Client: The target is the elongation factor G-binding protein C-terminal treble-clef zinc-finger domain-containing protein from Actinomycetes.

Target sequence: MTEAQIRRAMSNCSRGDASAMTLPKDFAERDWPSLTFLGWRDPKLDQRGYVLRWRDGRPVGLLLRAAGSSMSRGRAAMCLLCQAVRTADEVTLFTARRAGDAGRRGDTVGTYVCAALNCIPGDELATRLDAFLDEVLHP

Starting minibinder: QLTPEQSALYLIQQLTAKSGGKIETWEQAYDAVLRSPKEAKRIAREHGISEEEFREIARTMAMAAMPPKN

Backbone model:
């Protein structure tokens, strides 16, 4: 996948947000045919994270915003993708603006995911991620 | 595959995520579970426990996941 393809795959944000996205350092080295999804945090915009899902021969990307706070430190949270139970520092709430008119009204959808967005992929994880994508994008 | 505790935590986190920031305390999270009887019934049935038993587990998990009200 090219950088341009990744930026065009972003489905719940403005073109400006997609242009401002910092790609992972190693994106050119990744084995894209074998990956079902990729998640990463923006190293410059520290509240932002991204998920890229390869689905039905097309990349689909979401911009996520971390909503965690220090008041949640030490409390239990479960990643909804990999289902690990960890502390709230390690699994946090992310929100995604909905696509279309709902997103223009400010509607968001939240999910709890490992804060680094680097869960080990698997078939069931892909299914749970797809359910979240559908909720954001109004399939 | 999930334990009843994990299922309760999952439900709490889904309700919190959908609240748009309006669930901030364990009391609010537990109230949201009480307002979700269809989900509580389904999860209790899946684990072979009563709805009351599931609600007590959910109360405990809400307290583990979220701070108290002031």
């Amino acid at each position: 996948m090219t950088e341009a393809q990744i930026r065009r795959a972003m489905s719940n944000c403005s073109r400006g947000d997609a242009s401002a996205m910092t790609l992972p350092k190693d994106f050119a080295e990744r084995d894209w045919p074998s990956l079902t999804f990729l998640g990463w945090r923006d190293p410059k915009l520290d509240q932002r994270g991204y998920v890229l899902r390869w689905r039905d021969g097309r990349p689909v990307g979401l911009l996520l915003r971390a909503a965690g706070s220090s008041m949640s430190r030490g409390r239990a949270a479960m990643c909804l993708l990999c289902q690990a139970v960890r502390t709230a520092d390690e699994v946090t709430l992310f929100t995604a603006r909905r696509a279309g008119d709902a997103g223009r009204r400010g509607d968001t959808v939240g999910t709890y995911v490992c804060a680094a967005l680097n869960c080990i992929p698997g078939d069931e994880l892909a299914t749970r991620l797809d359910a979240f994508l559908d909720e954001v994008l109004h399939p | 595959q999930l334990t009843p505790e994990q299922s309760a935590l999952y439900l709490i986190q889904q309700l919190t995520a959908k609240s748009g920031g309006k669930i901030e305390t364990w009391e609010q999270a537990y109230d949201a579970v009480l307002r979700s009887p269809k989900e509580a019934k389904r999860i209790a049935r899946e684990h072979g426990i009563s709805e009351e038993e599931f609600r007590e587990i959910a109360r405990t998990m809400a307290m583990a996941a979220m701070p108290p009200k002031n």

Consultant: Every structure and binding effect we discuss is a computed prediction, and nothing here is measured.

Client: With L to H at position 9, does the binder become less sticky toward the target?

Consultant: Yes, it is predicted to be less sticky. In the binder's first helix, L9 rests against target A77, M78 and V85, whereas the histidine candidate has no reliable placement. A polar ring probably suits this greasy patch poorly. The starting sequence remains the working design.

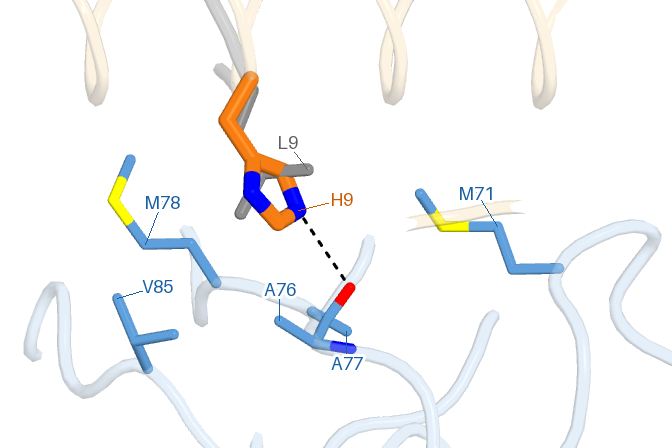
L to H at position 9, with the old side chain gray, the new one orange, and target M71, A76, A77, M78 and V85 blue. Dashes in these pictures mark polar contacts in a single prediction; the text counts only contacts that most of the models share.

Client: Is the candidate with M to F at position 66 predicted to bind more strongly?

Consultant: Yes, it appears to bind far more strongly. The methionine, in the loop after the binder's fourth helix, only grazes target R75. Phenylalanine packs against it, plausibly because a flat ring pairs well with arginine. Binder L2 also gains contact with target M78, and binder Q6 a hydrogen bond to the backbone of target Q83. This becomes the working design.

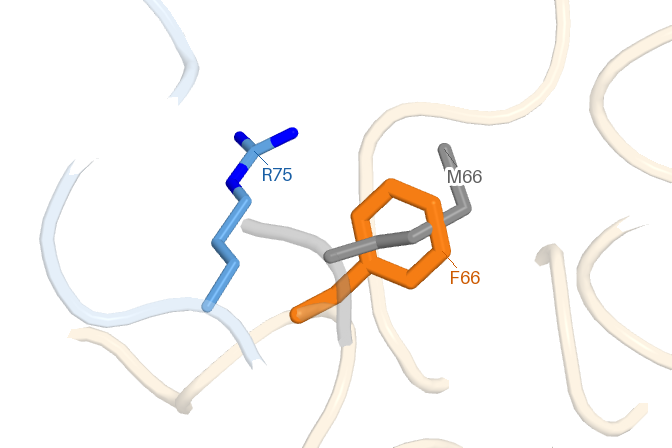
M to F at position 66, with target R75.

Client: Any binding penalty from combining L to P at position 2, Y to R at position 10, Q to V at position 13 and E to S at position 24?

Consultant: Yes, a large predicted penalty, with no dependable bound arrangement. Beforehand, binder L2 meets target M78 and Q83, binder Y10 meets target M78 and L80, and binder E24 skims target R75. Binder Q13 lies against target A77, M78 and Y112 and hydrogen-bonds to the M78 backbone, which valine's side chain cannot do. No single swap can take the blame, and none is kept.

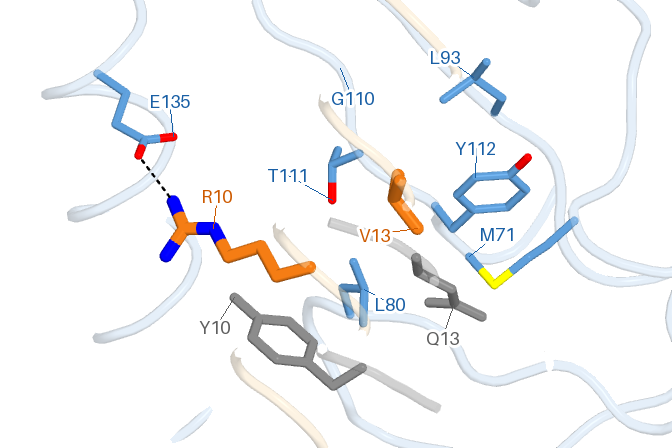
Q to V at position 13 and Y to R at position 10, with target residues including M71, L80 and Y112.

Client: Which direction does binding move with Q to K at position 6?

Consultant: Upward, in the prediction. This first-helix position keeps its contact with target M78 and its hydrogen bond to the backbone of target Q83, and now reaches target V85 too. Lysine's long carbon stem probably adds nonpolar contact while its tip still donates the bond. K6 joins the working design.

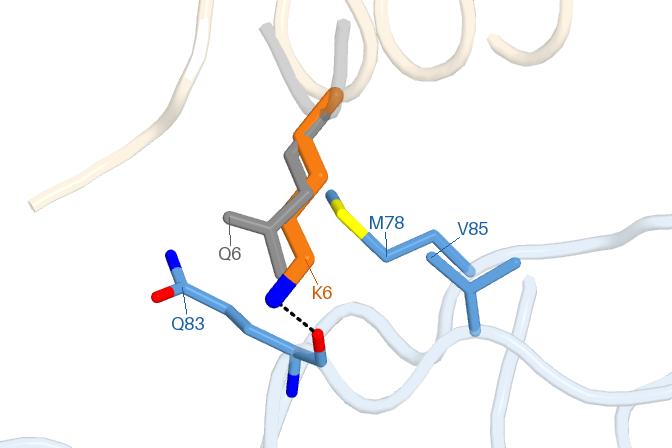
Q to K at position 6, with target M78, Q83 and V85.

Client: How does T to Y at position 16 compare with the working design?

Consultant: It is predicted to underperform. The threonine, in the first helix, just brushes target Y112. Tyrosine presses against target L93 and Y112, and binder L9 picks up target A76. These added contacts don't explain the decline, and T16 stays.

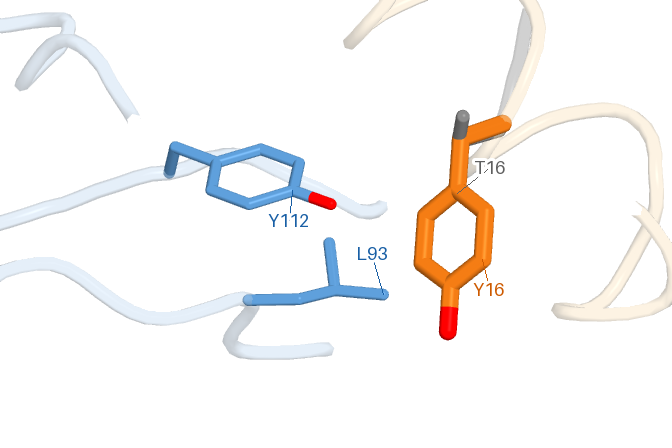
T to Y at position 16, with target L93 and Y112.

Client: What's the predicted effect of P to S at position 67?

Consultant: Negative, and strongly so. Proline in the binder's tail loop sits against target R75, while serine makes only glancing contact with target G74 and R75. The proline ring may both supply a packing surface and stiffen the tail. The working design keeps it.

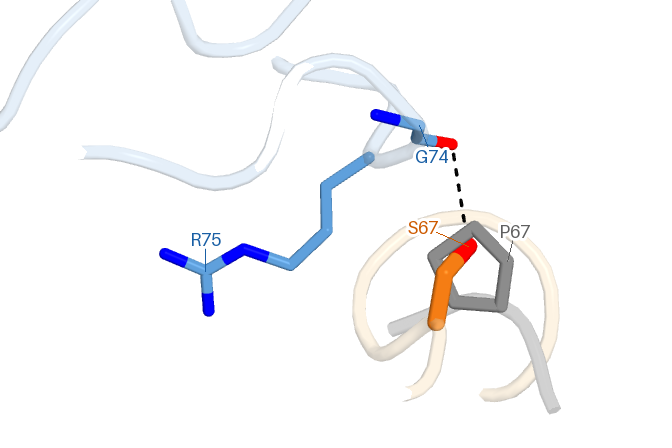
P to S at position 67, with target G74 and R75.

Client: Does the binder become less sticky with E to N at position 24, A to L at position 64, A to G at position 65 and F to L at position 66?

Consultant: Yes, much less sticky by prediction, and it shifts on the target. Binder position 64, in the fourth helix, loses its backbone hydrogen bond with target A76. Positions 65 and 66, both only lightly engaged in the working design, have no stable contact, and position 24 drifts from target R75 to S70. Binder L2 and P67 also let go of target Q83 and R75, respectively.

Binder T16 and A17 now engage target Y112, and binder K18 forms a salt bridge with target E135, but this apparently doesn't compensate. The swaps' effects can't be separated, and all are dropped.

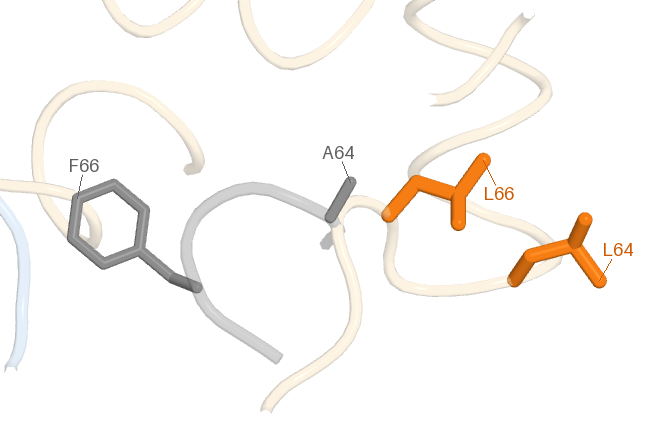
A to L at position 64 and F to L at position 66, with the old binder laid onto the new pose.

Client: Is I to V at position 12 predicted to strengthen binding?

Consultant: No, it appears comparable. Although this position is in the first helix, neither side chain keeps in touch with the target, so trimming one carbon probably matters little. I12 stays.

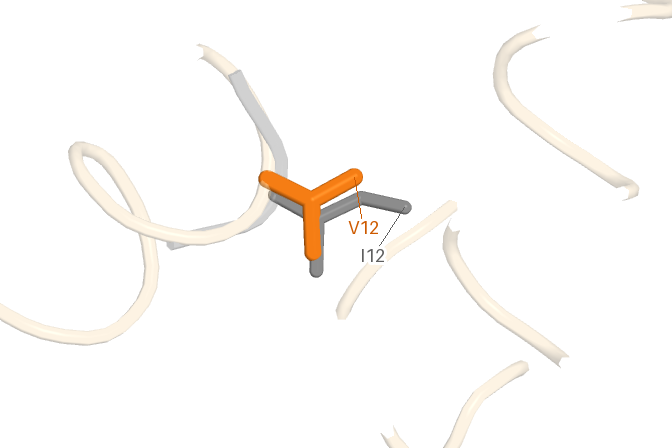
I to V at position 12, with no target residue near enough to draw.

Client: Any binding penalty from A to S at position 64?

Consultant: None is predicted, and no bonus either. Both residues make the same backbone-to-backbone hydrogen bond with target A76. That bond uses no side-chain atoms, which may be why another small residue serves equally well. The working design retains alanine.

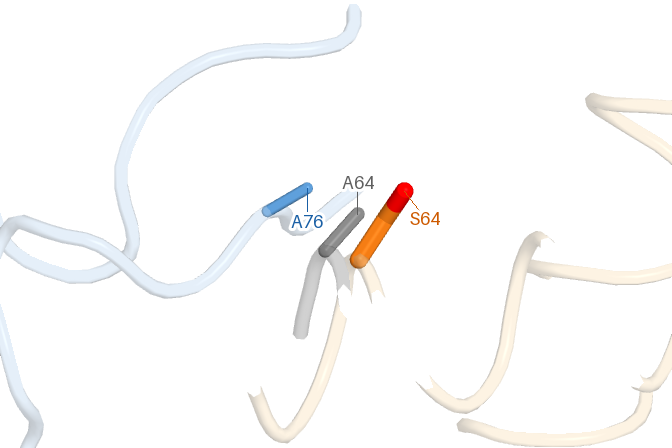
A to S at position 64, with target A76.

Client: Which way does binding move with Q to A at position 13?

Consultant: Sharply downward, in the prediction. From the first helix, glutamine fits against target A77, M78 and Y112 and hydrogen-bonds to the M78 backbone. Alanine has neither the reach nor the amide, and this candidate can't be placed with confidence. Q13 looks like an anchor on that target strand, and it stays.

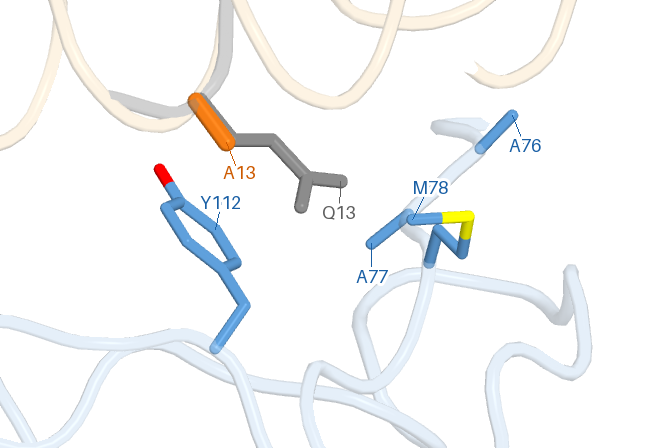
Q to A at position 13, laid onto the earlier design's pose, with target A76, A77, M78 and Y112.

Client: Evaluate T to M at position 16 against the working design.

Consultant: It is expected to underperform by a wide margin. Threonine's faint contact with target Y112 gives way to faint contacts with target R75 and Y112, while binder A65 gains a backbone hydrogen bond to R75. The contacts offer no clear cause, though this and the tyrosine result suggest that longer side chains fit poorly here. The swap is set aside.

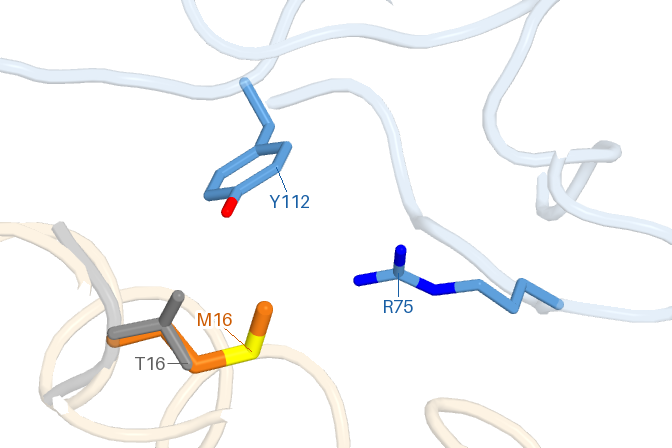
T to M at position 16, with target R75 and Y112.

Client: Briefly, what's the effect of K to E at position 6?

Consultant: Strongly negative, as modelled. Lysine's packing with target M78 and V85 dwindles to a light touch, the hydrogen bond to the backbone of target Q83 disappears, and binder L2 loses target M78. Glutamate is shorter and, when charged, cannot donate a hydrogen bond as glutamine and lysine can, which probably explains the loss. K6 remains.

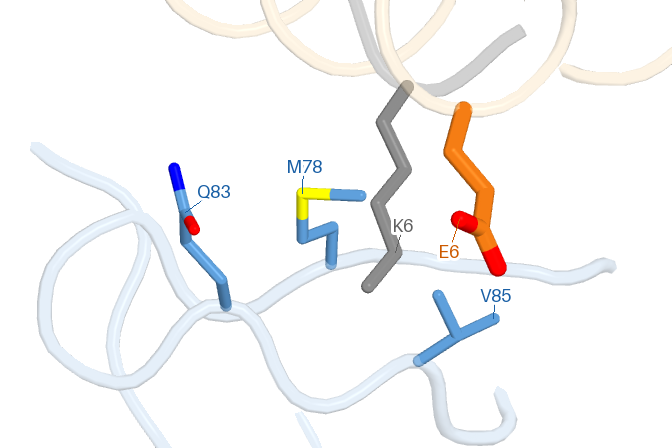
K to E at position 6, with target M78, Q83 and V85.

Client: With L to A at position 9, is the binder less sticky?

Consultant: Yes, it is predicted to be far less sticky. Leucine covers target A77, M78 and V85, and with alanine no convincing bound position emerges. Alanine is nonpolar too, so the patch seems to need enough bulk as well as greasiness. The working design keeps L9.

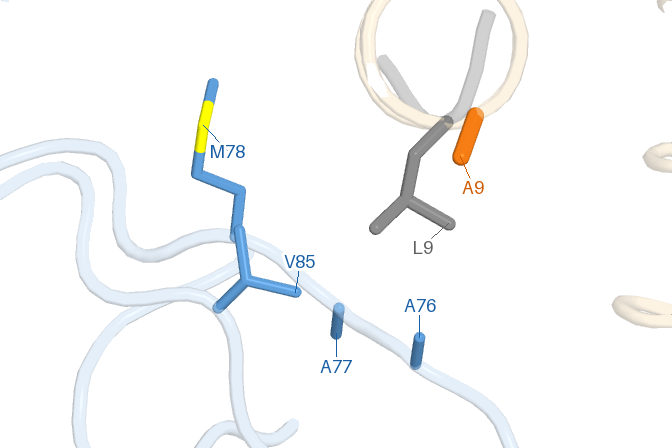
L to A at position 9, with target A76, A77, M78 and V85.

Client: Is stronger binding predicted with T to V at position 16, A to V at position 17, A to F at position 65 and F to V at position 66?

Consultant: Yes, it appears far stronger. In the binder's first helix, V16 only skims target M71 and Y112, while V17 keeps target G110 and adds Y112. In the fourth helix, where A65 merely brushes target R75 and A76, F65 nestles against target M71, A77 and Y112. Binder position 66 trades a light touch on target R75 for packing with M71.

Elsewhere, binder L9 gains target A76, binder A64 adds a backbone hydrogen bond with target R75, and binder P67 moves from target R75 to R73. Binder L2 and Y10 lose target M78 and L80, respectively. Fuller nonpolar coverage around target M71 and Y112 may drive the gain, but the credit belongs to the swaps as a group. All enter the working design.

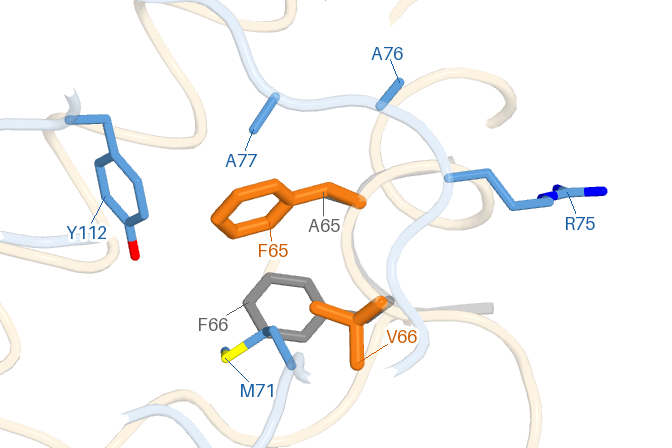
A to F at position 65 and F to V at position 66, with target M71, R75, A76, A77 and Y112.

Client: Any penalty from F to I at position 65?

Consultant: Yes, a heavy one is predicted. Phenylalanine's packing with target M71, A77 and Y112 is replaced by marginal contact with target G74 and A76, and binder L9 loses target A76. This single swap shows that F65 matters in this setting, probably because its broad ring spans a surface that isoleucine cannot. F65 is kept.

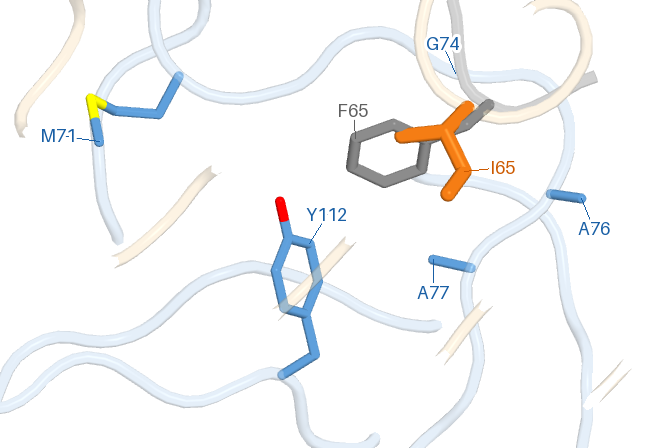
F to I at position 65, with target M71, G74, A76, A77 and Y112.

Client: Which direction does binding take with L to E at position 9?

Consultant: Steeply downward, as computed. Leucine here lies across target A76, A77, M78 and V85, while the glutamate candidate has no trustworthy placement. Burying a charge against those nonpolar side chains is probably costly. Leucine stays, as it does against histidine and alanine.

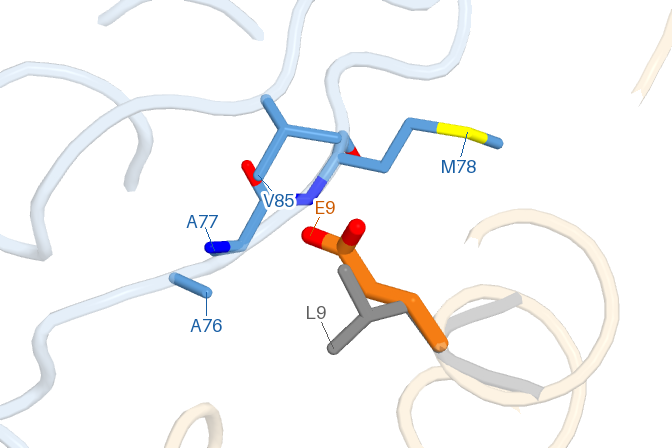
L to E at position 9, laid onto the earlier design's pose, with target A76, A77, M78 and V85.

Client: How does E to K at position 24 compare with the working design?

Consultant: It is predicted to roughly match it. This loop glutamate only grazes target S70 and M71, and lysine makes no lasting contact. The position seems too peripheral for a charge reversal to matter, and the swap isn't carried forward.

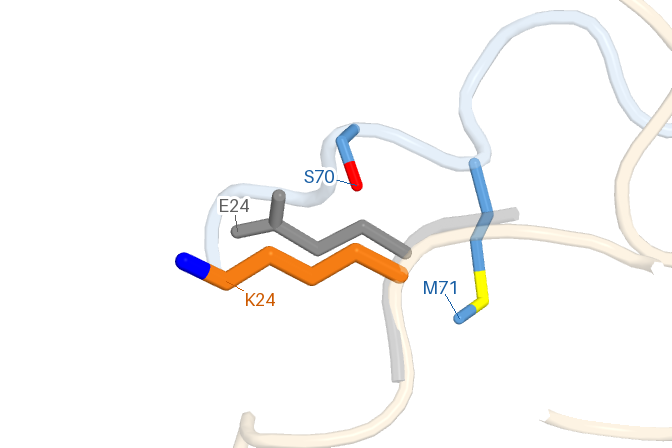
E to K at position 24, with target S70 and M71.

Client: Which candidate ranks highest overall?

Consultant: The one that differs from the start by Q to K at position 6, T to V at position 16, A to V at position 17, A to F at position 65 and M to V at position 66. Its predicted binding is far better than the start's, and its interface is modelled with confidence.

Its sequence: QLTPEKSALYLIQQLVVKSGGKIETWEQAYDAVLRSPKEAKRIAREHGISEEEFREIARTMAMAFVPPKN

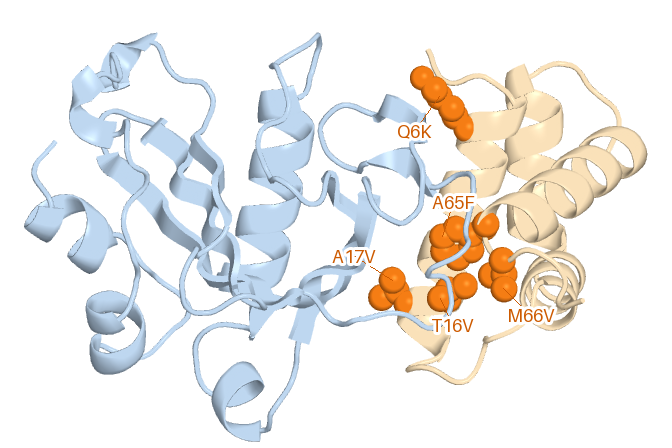
The whole final complex, with the target pale blue, the binder pale orange, and side chains that differ from the start as orange spheres.

Client: So what does this target want from a binder?

Consultant: The predictions favor a first helix that covers the target's strands around A77, M78 and V85. That means a sizeable nonpolar residue like leucine at binder position 9, glutamine at 13 to bond with the backbone of target M78, and a long hydrogen-bond donor like lysine at 6 for the backbone of target Q83. Binder L2, Y10 and V17 add packing, though their individual worth isn't isolated.

At the binder's other end, they favor a small residue at 64 pairing with the target's backbone, an aromatic ring at 65 against target M71, A77 and Y112, and proline at 67. In the best candidate, binder V66 also meets target M71, and binder P67 and P68 make backbone hydrogen bonds to target R73.

They disfavor polar, charged or tiny side chains at binder position 9, glutamate at 6, alanine at 13, long side chains at 16, isoleucine at 65 and serine at 67. Positions 12 and 24 appear to leave some room for variation.